# Side-chain replacements in a nanobody directed at a Bacillaceae group-specific protein

The starting design was a nanobody modelled against a group-specific protein from Bacillaceae, with all three CDR loops at the interface.

Target sequence: MELPNGVTGFYEGNDEPPKMDSKQLKTLCFNYVKTNSGKILEVWEPREGTNFFNIEVNIQDRLFHILLNEHYPLLAFASDVTFAQINFIDEPLLSELFSSSYNVLKAEDLNNPLFVDQINNLNKAEVAQIKYWKPQRIGDVIFNFWD

Starting nanobody: QVQLQESGGGLVMTGGSLRLSCAVSGRGIRYLTFAWFRQAPGKEREFVSGMRWRDGTTYSADSVKDRFTISRDKTKNTVYLQMNSLKPEDTAVYYCAASTRITFLVLREPSDFDYWGQGTQVTVSS

Predicted structure:
Amino acid sequence: MELPNGVTGFYEGNDEPPKMDSKQLKTLCFNYVKTNSGKILEVWEPREGTNFFNIEVNIQDRLFHILLNEHYPLLAFASDVTFAQINFIDEPLLSELFSSSYNVLKAEDLNNPLFVDQINNLNKAEVAQIKYWKPQRIGDVIFNFWD
Amino acid sequence: QVQLQESGGGLVMTGGSLRLSCAVSGRGIRYLTFAWFRQAPGKEREFVSGMRWRDGTTYSADSVKDRFTISRDKTKNTVYLQMNSLKPEDTAVYYCAASTRITFLVLREPSDFDYWGQGTQVTVSS
């Protein structure tokens, strides 16, 4: 997977990438939890220091997170999110629901090591952050806590 | 990393008050959940009170909830434990702890916390 320019949330000068709107994701999550004995527990929006939306849910006694990149329709699921570490999982039923609107990423792909040929499209500000933070996985670049 | 330094412990008479401080330094403080734990001689470390930094939500063990209050000062990056109506059974080493877990869940177990201070002694005499 080659990473798109601006996926990290870093850019040069005035070249800020467009931002995703979380309203559609929130609506899909709300409708799903209502019909599946679930709840949205909390929503974290991107702010200084992160590049992703994070929606924590409890559905049928399973607690997990739905993550959306701030700039691209790249969506993932996680069983646990800690500062600087995300435990990616797959949610097949939700993946099917969200795939019409989002590029739903698989945990196996997000856990893959980061190689040089995957960052060819990134801008110089993003490459500088990668050199500094030394992320180990593709998922750590797409969903980062870089401030 | 996150670094925690407790202060404010000491000797106090039964019924007295004491305020513990935990100075916090490092990155990502706004994502952290903080807690006070205590360990009396010969006992396991037990939860006292916790707080999510982001929104200031607090929770306390039933044994102290009417007497102890956790709080924060955002400008000084400091977590406090105000302890009132102190009893001899409150005698312990008090630890400040921080968790990196980003969750709505109430975190109460020592294993939930990634960073710990060195502790400050509180002694309540009769």

Residues are numbered sequentially along each chain, without an antibody scheme. All structures and binding effects were computed rather than measured, and may be mistaken.

CDR3 formed backbone hydrogen bonds with the target's Val81 and Phe83 and rested against its strands. CDR2 presented two arginines to the target's Glu42, while CDR1 reached target loops around Glu48, Phe83 and Asp147. Each variant was compared with the baseline, the best design up to that point. Replaced residues always belong to the nanobody.

## 1. Arg52 to Asn, Leu105 to Trp

Arg52 in CDR2 formed a salt bridge with the target's Glu42, and Leu105 in CDR3 touched its Leu63. Replacing both was expected to reduce affinity sharply. The variant could not be placed reliably, so lost charge pairing and crowding by tryptophan remained only possible explanations.

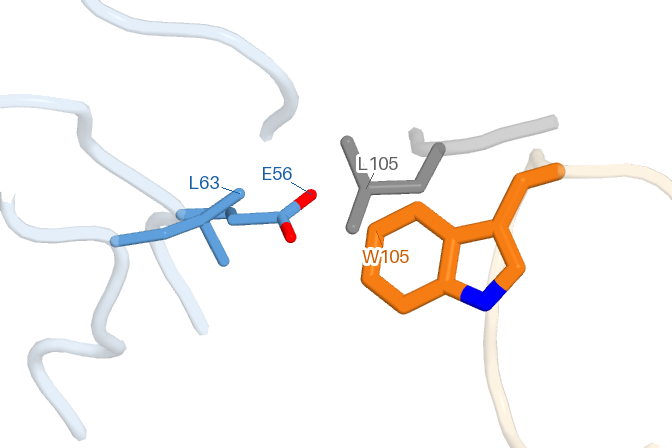
Leu105 to Trp near Glu56 and Leu63, with the old side chain gray, the new one orange and target residues blue. These views use one predicted model apiece and draw its polar contacts as dashes; the description keeps to bonds found in a majority of the models.

## 2. Arg54 to Lys, Thr100 to Ser

Arg54 in CDR2 paired with the target's Glu42 and lay against Trp44; Thr100 in CDR3 met its Phe83 through packing and a backbone hydrogen bond. The predicted effect was neutral, and the baseline stood. Lysine preserved both contacts, while serine kept only the hydrogen bond. The nanobody's Ile102 gained contact with the target's Thr82, and its Asp55 no longer sat near the like-charged Glu42. These small changes may have cancelled.

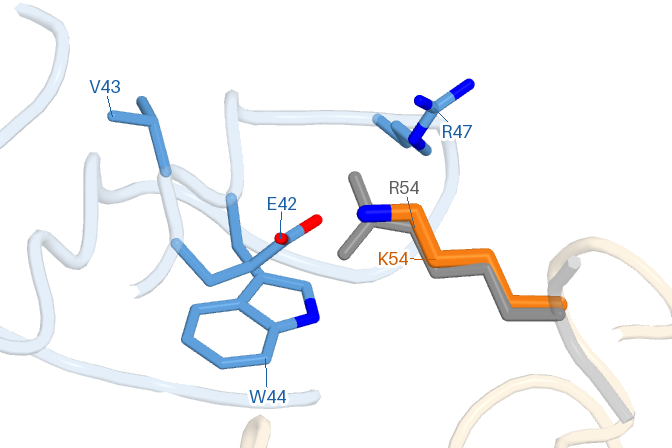
Arg54 to Lys beside the target's Glu42, Val43, Trp44 and Arg47.

## 3. Gly28 to Arg, Tyr31 to Leu, Arg101 to Asn

In CDR1, Gly28 grazed the target's Phe83, and Tyr31 rested on Thr50 and Phe83. Arg101 in CDR3 bridged to the target's Asp80 and touched Thr82. The predicted effect was strongly negative. No dependable complex emerged; asparagine could not sustain the salt bridge, but its contribution was not isolated.

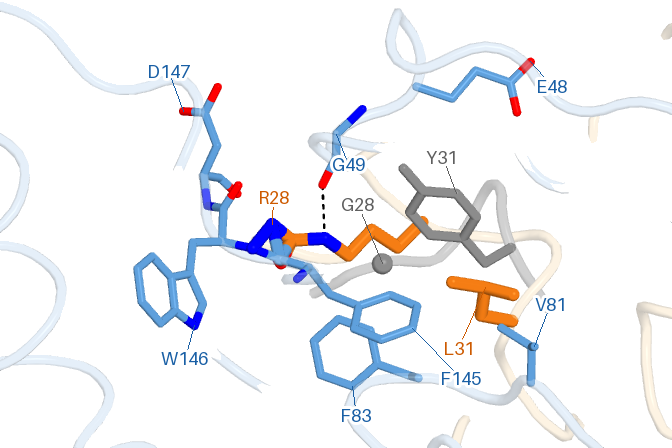
Gly28 to Arg and Tyr31 to Leu near the target's Glu48, Phe83, Phe145 and Asp147.

## 4. Arg54 to Tyr, Phe104 to Tyr

Arg54 engaged the target's Glu42 and Trp44, while Phe104 in CDR3 touched its Leu41 and hydrogen-bonded through the backbone to Glu56. The two tyrosines were expected to reduce affinity, and the binding geometry became uncertain. Unlike lysine, tyrosine removed the charge at position 54, although the added hydroxyl at 104 may also have mattered.

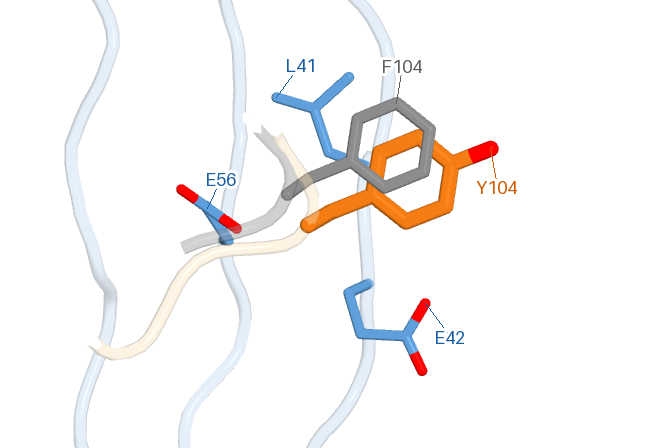
Phe104 to Tyr beside the target's Leu41, Glu42 and Glu56.

## 5. Tyr31 to Phe, Ile102 to Thr

Tyr31 lay against the target's Thr50 and Phe83. Ile102 in CDR3 contacted its Trp44, Val81 and Phe145, and shared a backbone hydrogen bond with Val81. A large loss of affinity was predicted, with no trustworthy arrangement. Smaller, polar threonine plausibly suited that hydrophobic patch poorly, though Tyr31 had changed too.

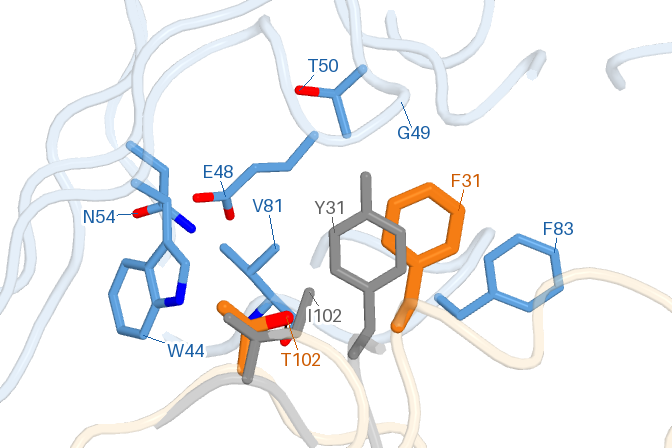
Ile102 to Thr and Tyr31 to Phe near the target's Trp44, Thr50, Val81 and Phe83.

## 6. Arg27 to Asn, Tyr31 to Leu

Arg27 in CDR1 touched the target's Trp133 and paired with Asp147; Tyr31 covered its Thr50 and Phe83. Expected affinity was essentially unchanged, and neither replacement was kept. Asparagine retained Trp133 but lost the salt bridge, while leucine kept both contacts and added the target's Phe145. Leucine was therefore tolerable here, casting suspicion on the other replacements in variant 3.

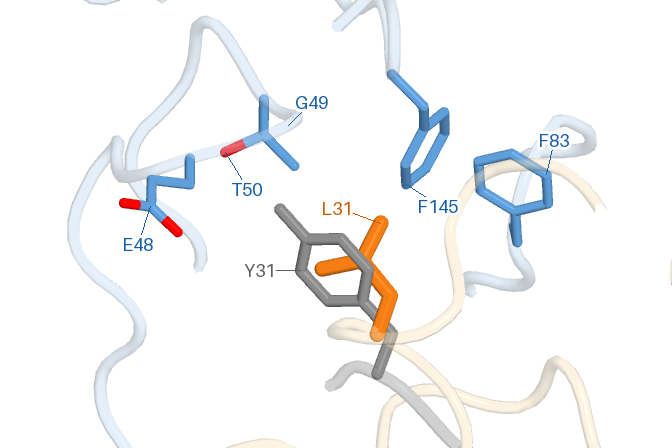
Tyr31 to Leu near the target's Thr50, Phe83 and Phe145.

## 7. Arg27 to Tyr, Arg30 to Asn

Arg27 contacted the target's Trp133 and Asp147, and Arg30 in CDR1 lay along its Glu48, hydrogen-bonding to that residue's backbone. The predicted effect was negative. Without a reliable complex the cause stayed unclear, especially as variant 6 had tolerated losing the charge at 27.

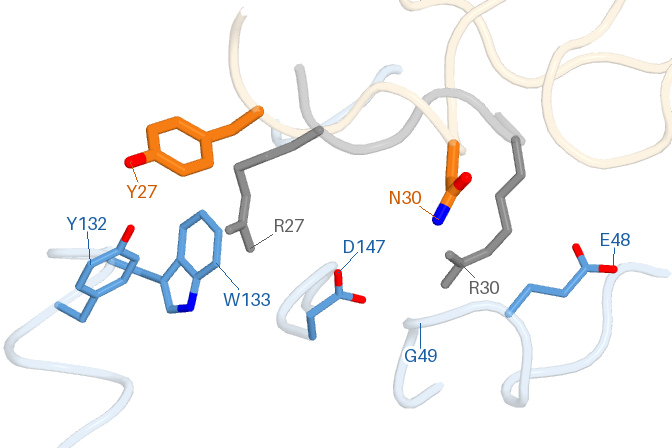
Arg27 to Tyr and Arg30 to Asn near the target's Glu48, Trp133 and Asp147.

## 8. Gly28 to Ser, Tyr31 to Asp

Gly28 made marginal contact with the target's Phe83, which Tyr31 touched along with Thr50. This pair was expected to reduce affinity greatly, and its placement was unresolved. Aspartate may have been unsuitable beside an aromatic ring and the target's acidic Glu48.

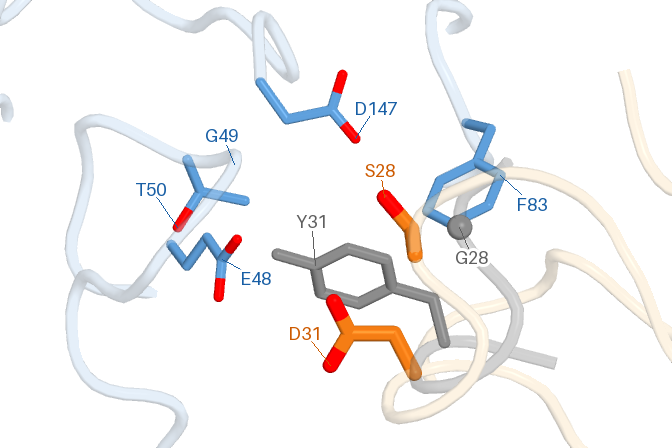
Tyr31 to Asp and Gly28 to Ser near the target's Glu48, Thr50 and Phe83.

## 9. Arg54 to Lys, Thr100 to Ser, Ile102 to Leu

The target partners were Glu42 and Trp44 for Arg54, Phe83 for Thr100, and Trp44, Val81 and Phe145 for Ile102. The combination was expected to enhance affinity, and all three replacements entered the baseline.

Lys54 added a hydrogen bond to the target's Val43 backbone, and Ser100 both touched and hydrogen-bonded to Phe83. Leu102 retained Trp44 and the backbone bond to Val81. The nanobody's Tyr31 and Leu32 gained contacts with Trp44 and Phe83, respectively. Since variant 2 was neutral, leucine made the difference in this background, perhaps because its branching let neighbouring residues settle closer.

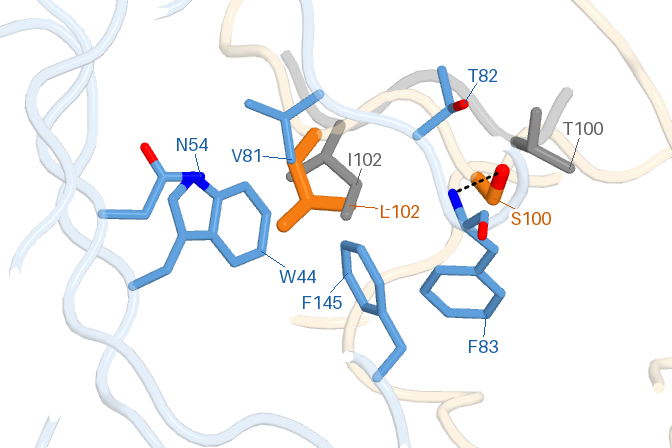
Ile102 to Leu and Thr100 to Ser near the target's Trp44, Val81, Phe83 and Phe145.

## 10. Arg30 to Met, Tyr31 to Phe, Thr103 to Lys

Arg30 now formed a salt bridge with the target's Glu48, Tyr31 touched its Trp44, Thr50 and Phe83, and Thr103 in CDR3 hydrogen-bonded to its Glu56. Predicted affinity fell steeply. No credible complex was obtained, but lysine may have been too long to substitute for threonine, despite complementing the glutamate's charge.

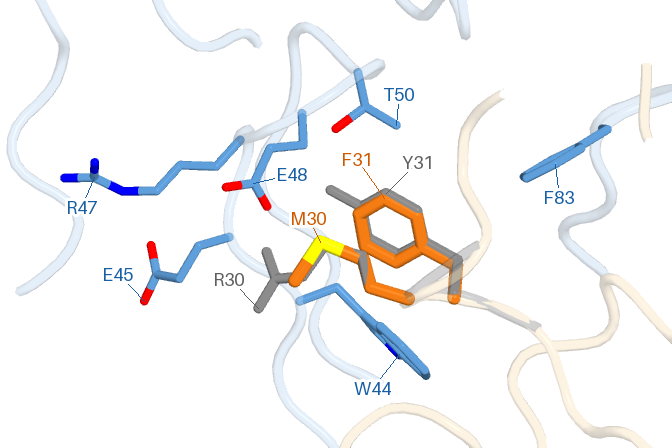
Tyr31 to Phe and Arg30 to Met, overlaid on the earlier design's pose, near the target's Trp44, Glu48, Thr50 and Phe83.

## 11. Gly28 to Phe, Leu105 to Glu

Gly28 only brushed the target's Phe83, whereas Leu105 rested against its Leu63. The predicted effect was markedly negative, leaving the orientation undetermined. Glutamate would have put charge against a hydrophobic partner, and the rigid ring at 28 may have fitted badly.

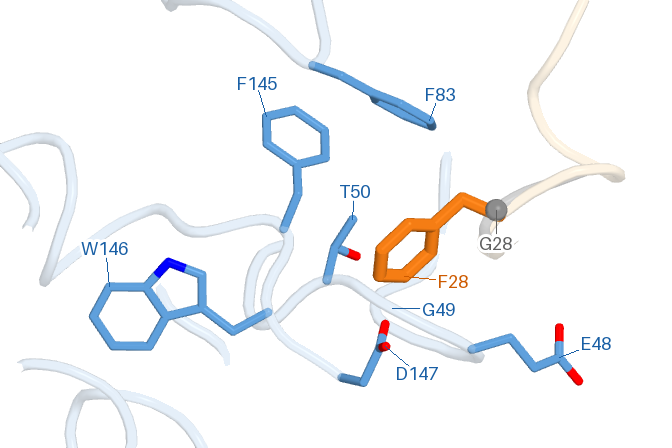
Gly28 to Phe, overlaid on the earlier design's pose, near the target's Gly49, Phe83, Phe145 and Asp147.

## 12. Arg27 to Lys, Arg30 to His

Arg27 and Arg30 formed salt bridges with the target's Asp147 and Glu48, respectively. The predicted effect was positive, and both replacements were carried forward. Lys27 kept its bridge, while His30 exchanged Glu48 for contact with the target's Arg47. A largely neutral ring may have suited that positive neighbour, but the contacts did not clearly explain the gain.

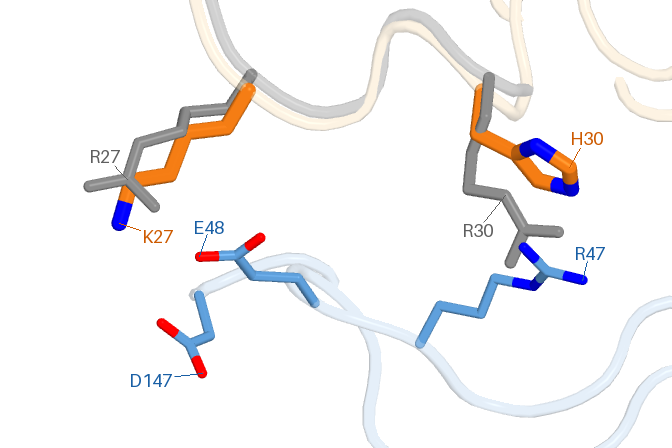
Arg27 to Lys and Arg30 to His beside the target's Arg47, Glu48 and Asp147.

## 13. Ser100 to Pro, Phe104 to Asp, Leu105 to Phe

Ser100 hydrogen-bonded to the backbone of the target's Phe83, Phe104 contacted its Leu41 and Glu56, and Leu105 touched its Leu63. A major reduction in affinity was expected, and no convincing geometry resulted. Proline cannot donate a hydrogen bond, and aspartate would have replaced hydrophobic contact with charge near Glu56; either could have contributed.

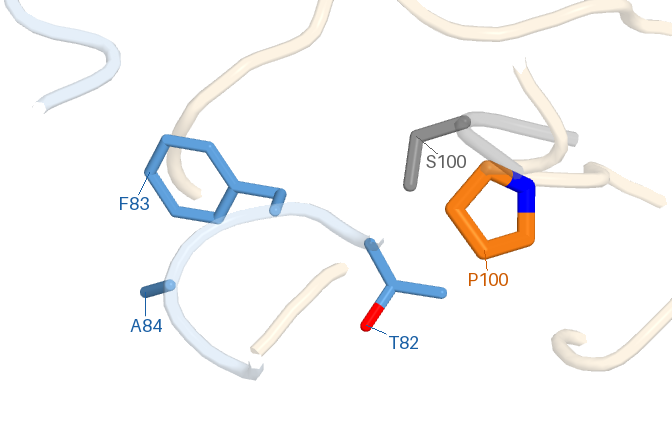
Ser100 to Pro beside the target's Thr82, Phe83 and Ala84.

## 14. Tyr31 to His, Leu102 to Val, Thr103 to Ile

Tyr31 now hydrogen-bonded to the target's Thr50 and the backbone of Glu45 and Arg47, besides touching Trp44 and Phe83. Leu102 met the target's Trp44 and Val81, and Thr103 bonded to its Glu56. The predicted effect was heavily negative, with no secure placement. Removing two bonding hydroxyls and shortening a central hydrophobic residue offered several inseparable explanations.

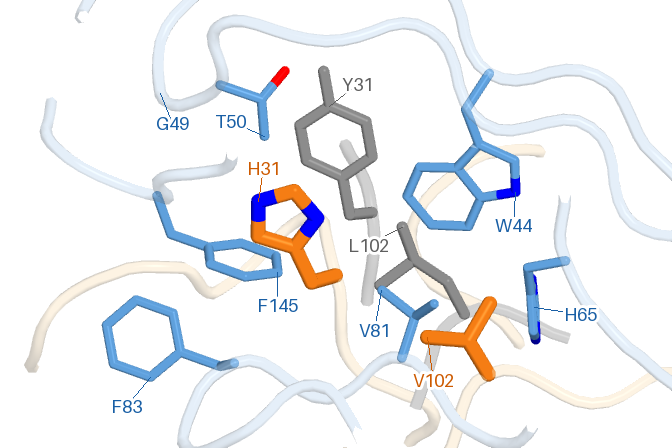
Tyr31 to His and Leu102 to Val near the target's Trp44, Thr50, Val81 and Phe83.

## 15. Gly28 to Leu, Phe34 to Leu

Gly28 scarcely reached the target's Phe83, and Phe34 in CDR1 had no persistent target contact. These replacements were expected to enhance affinity greatly, and both were retained.

Leu28 nestled against the target's Gly49, Phe83, Phe145 and Asp147, while Leu34 still made no steady contact. The nanobody's Val2 gained contact with Phe83, and its Lys27 formed a salt bridge with the target's Glu48. Leucine at 28 probably filled a space that glycine had left empty, although an indirect contribution from Leu34 could not be excluded.

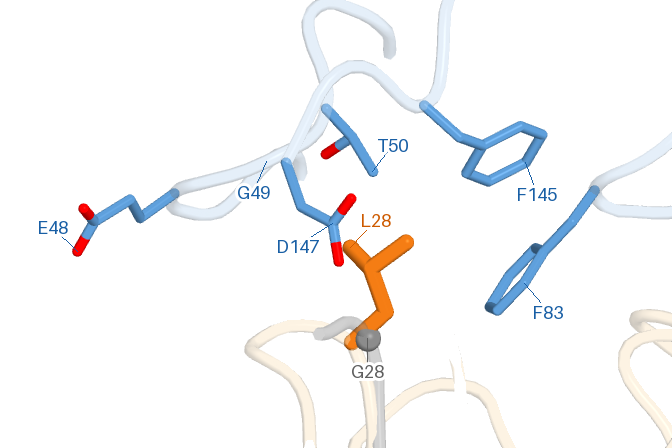
Gly28 to Leu among the target's Glu48, Gly49, Thr50, Phe83, Phe145 and Asp147.

## The resulting design and the target's preferences

Variant 15 was the best overall, with a confidently modelled interface and predicted affinity far above the start. It carried Lys27, Leu28, His30, Leu34, Lys54, Ser100 and Leu102.

Final nanobody: QVQLQESGGGLVMTGGSLRLSCAVSGKLIHYLTLAWFRQAPGKEREFVSGMRWKDGTTYSADSVKDRFTISRDKTKNTVYLQMNSLKPEDTAVYYCAASSRLTFLVLREPSDFDYWGQGTQVTVSS

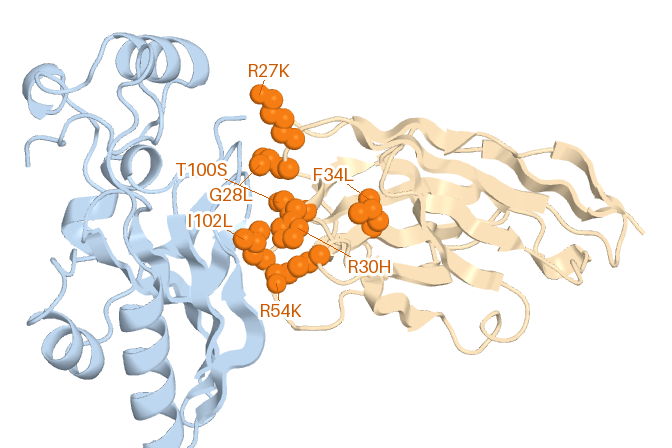
The final complex, with the target pale blue, the nanobody pale orange and side chains differing from the start as orange spheres.

The predictions favored hydrophobic coverage of the target's Trp44, Val81, Phe83 and Phe145 by the nanobody's Leu28, Tyr31 and Leu102. Phe104 and Leu105 extended that coverage to the target's Leu41 and Leu63, while Ser100 and Thr103 supplied short hydrogen-bonding side chains for its Phe83 backbone and Glu56. Around this core, they favored positive residues at 52 and 54 for the target's Glu42, at 101 for Asp80 and, less strictly, at 27 near Glu48 and Asp147, with histidine at 30 beside Arg47.

Acidic residues at nanobody positions 31, 104 or 105, smaller residues at 102, aromatics at 105, proline at 100 and loss of charge at 52, 54 or 101 all accompanied predicted losses. Each was tested only in combination, so these were cautions rather than individual verdicts.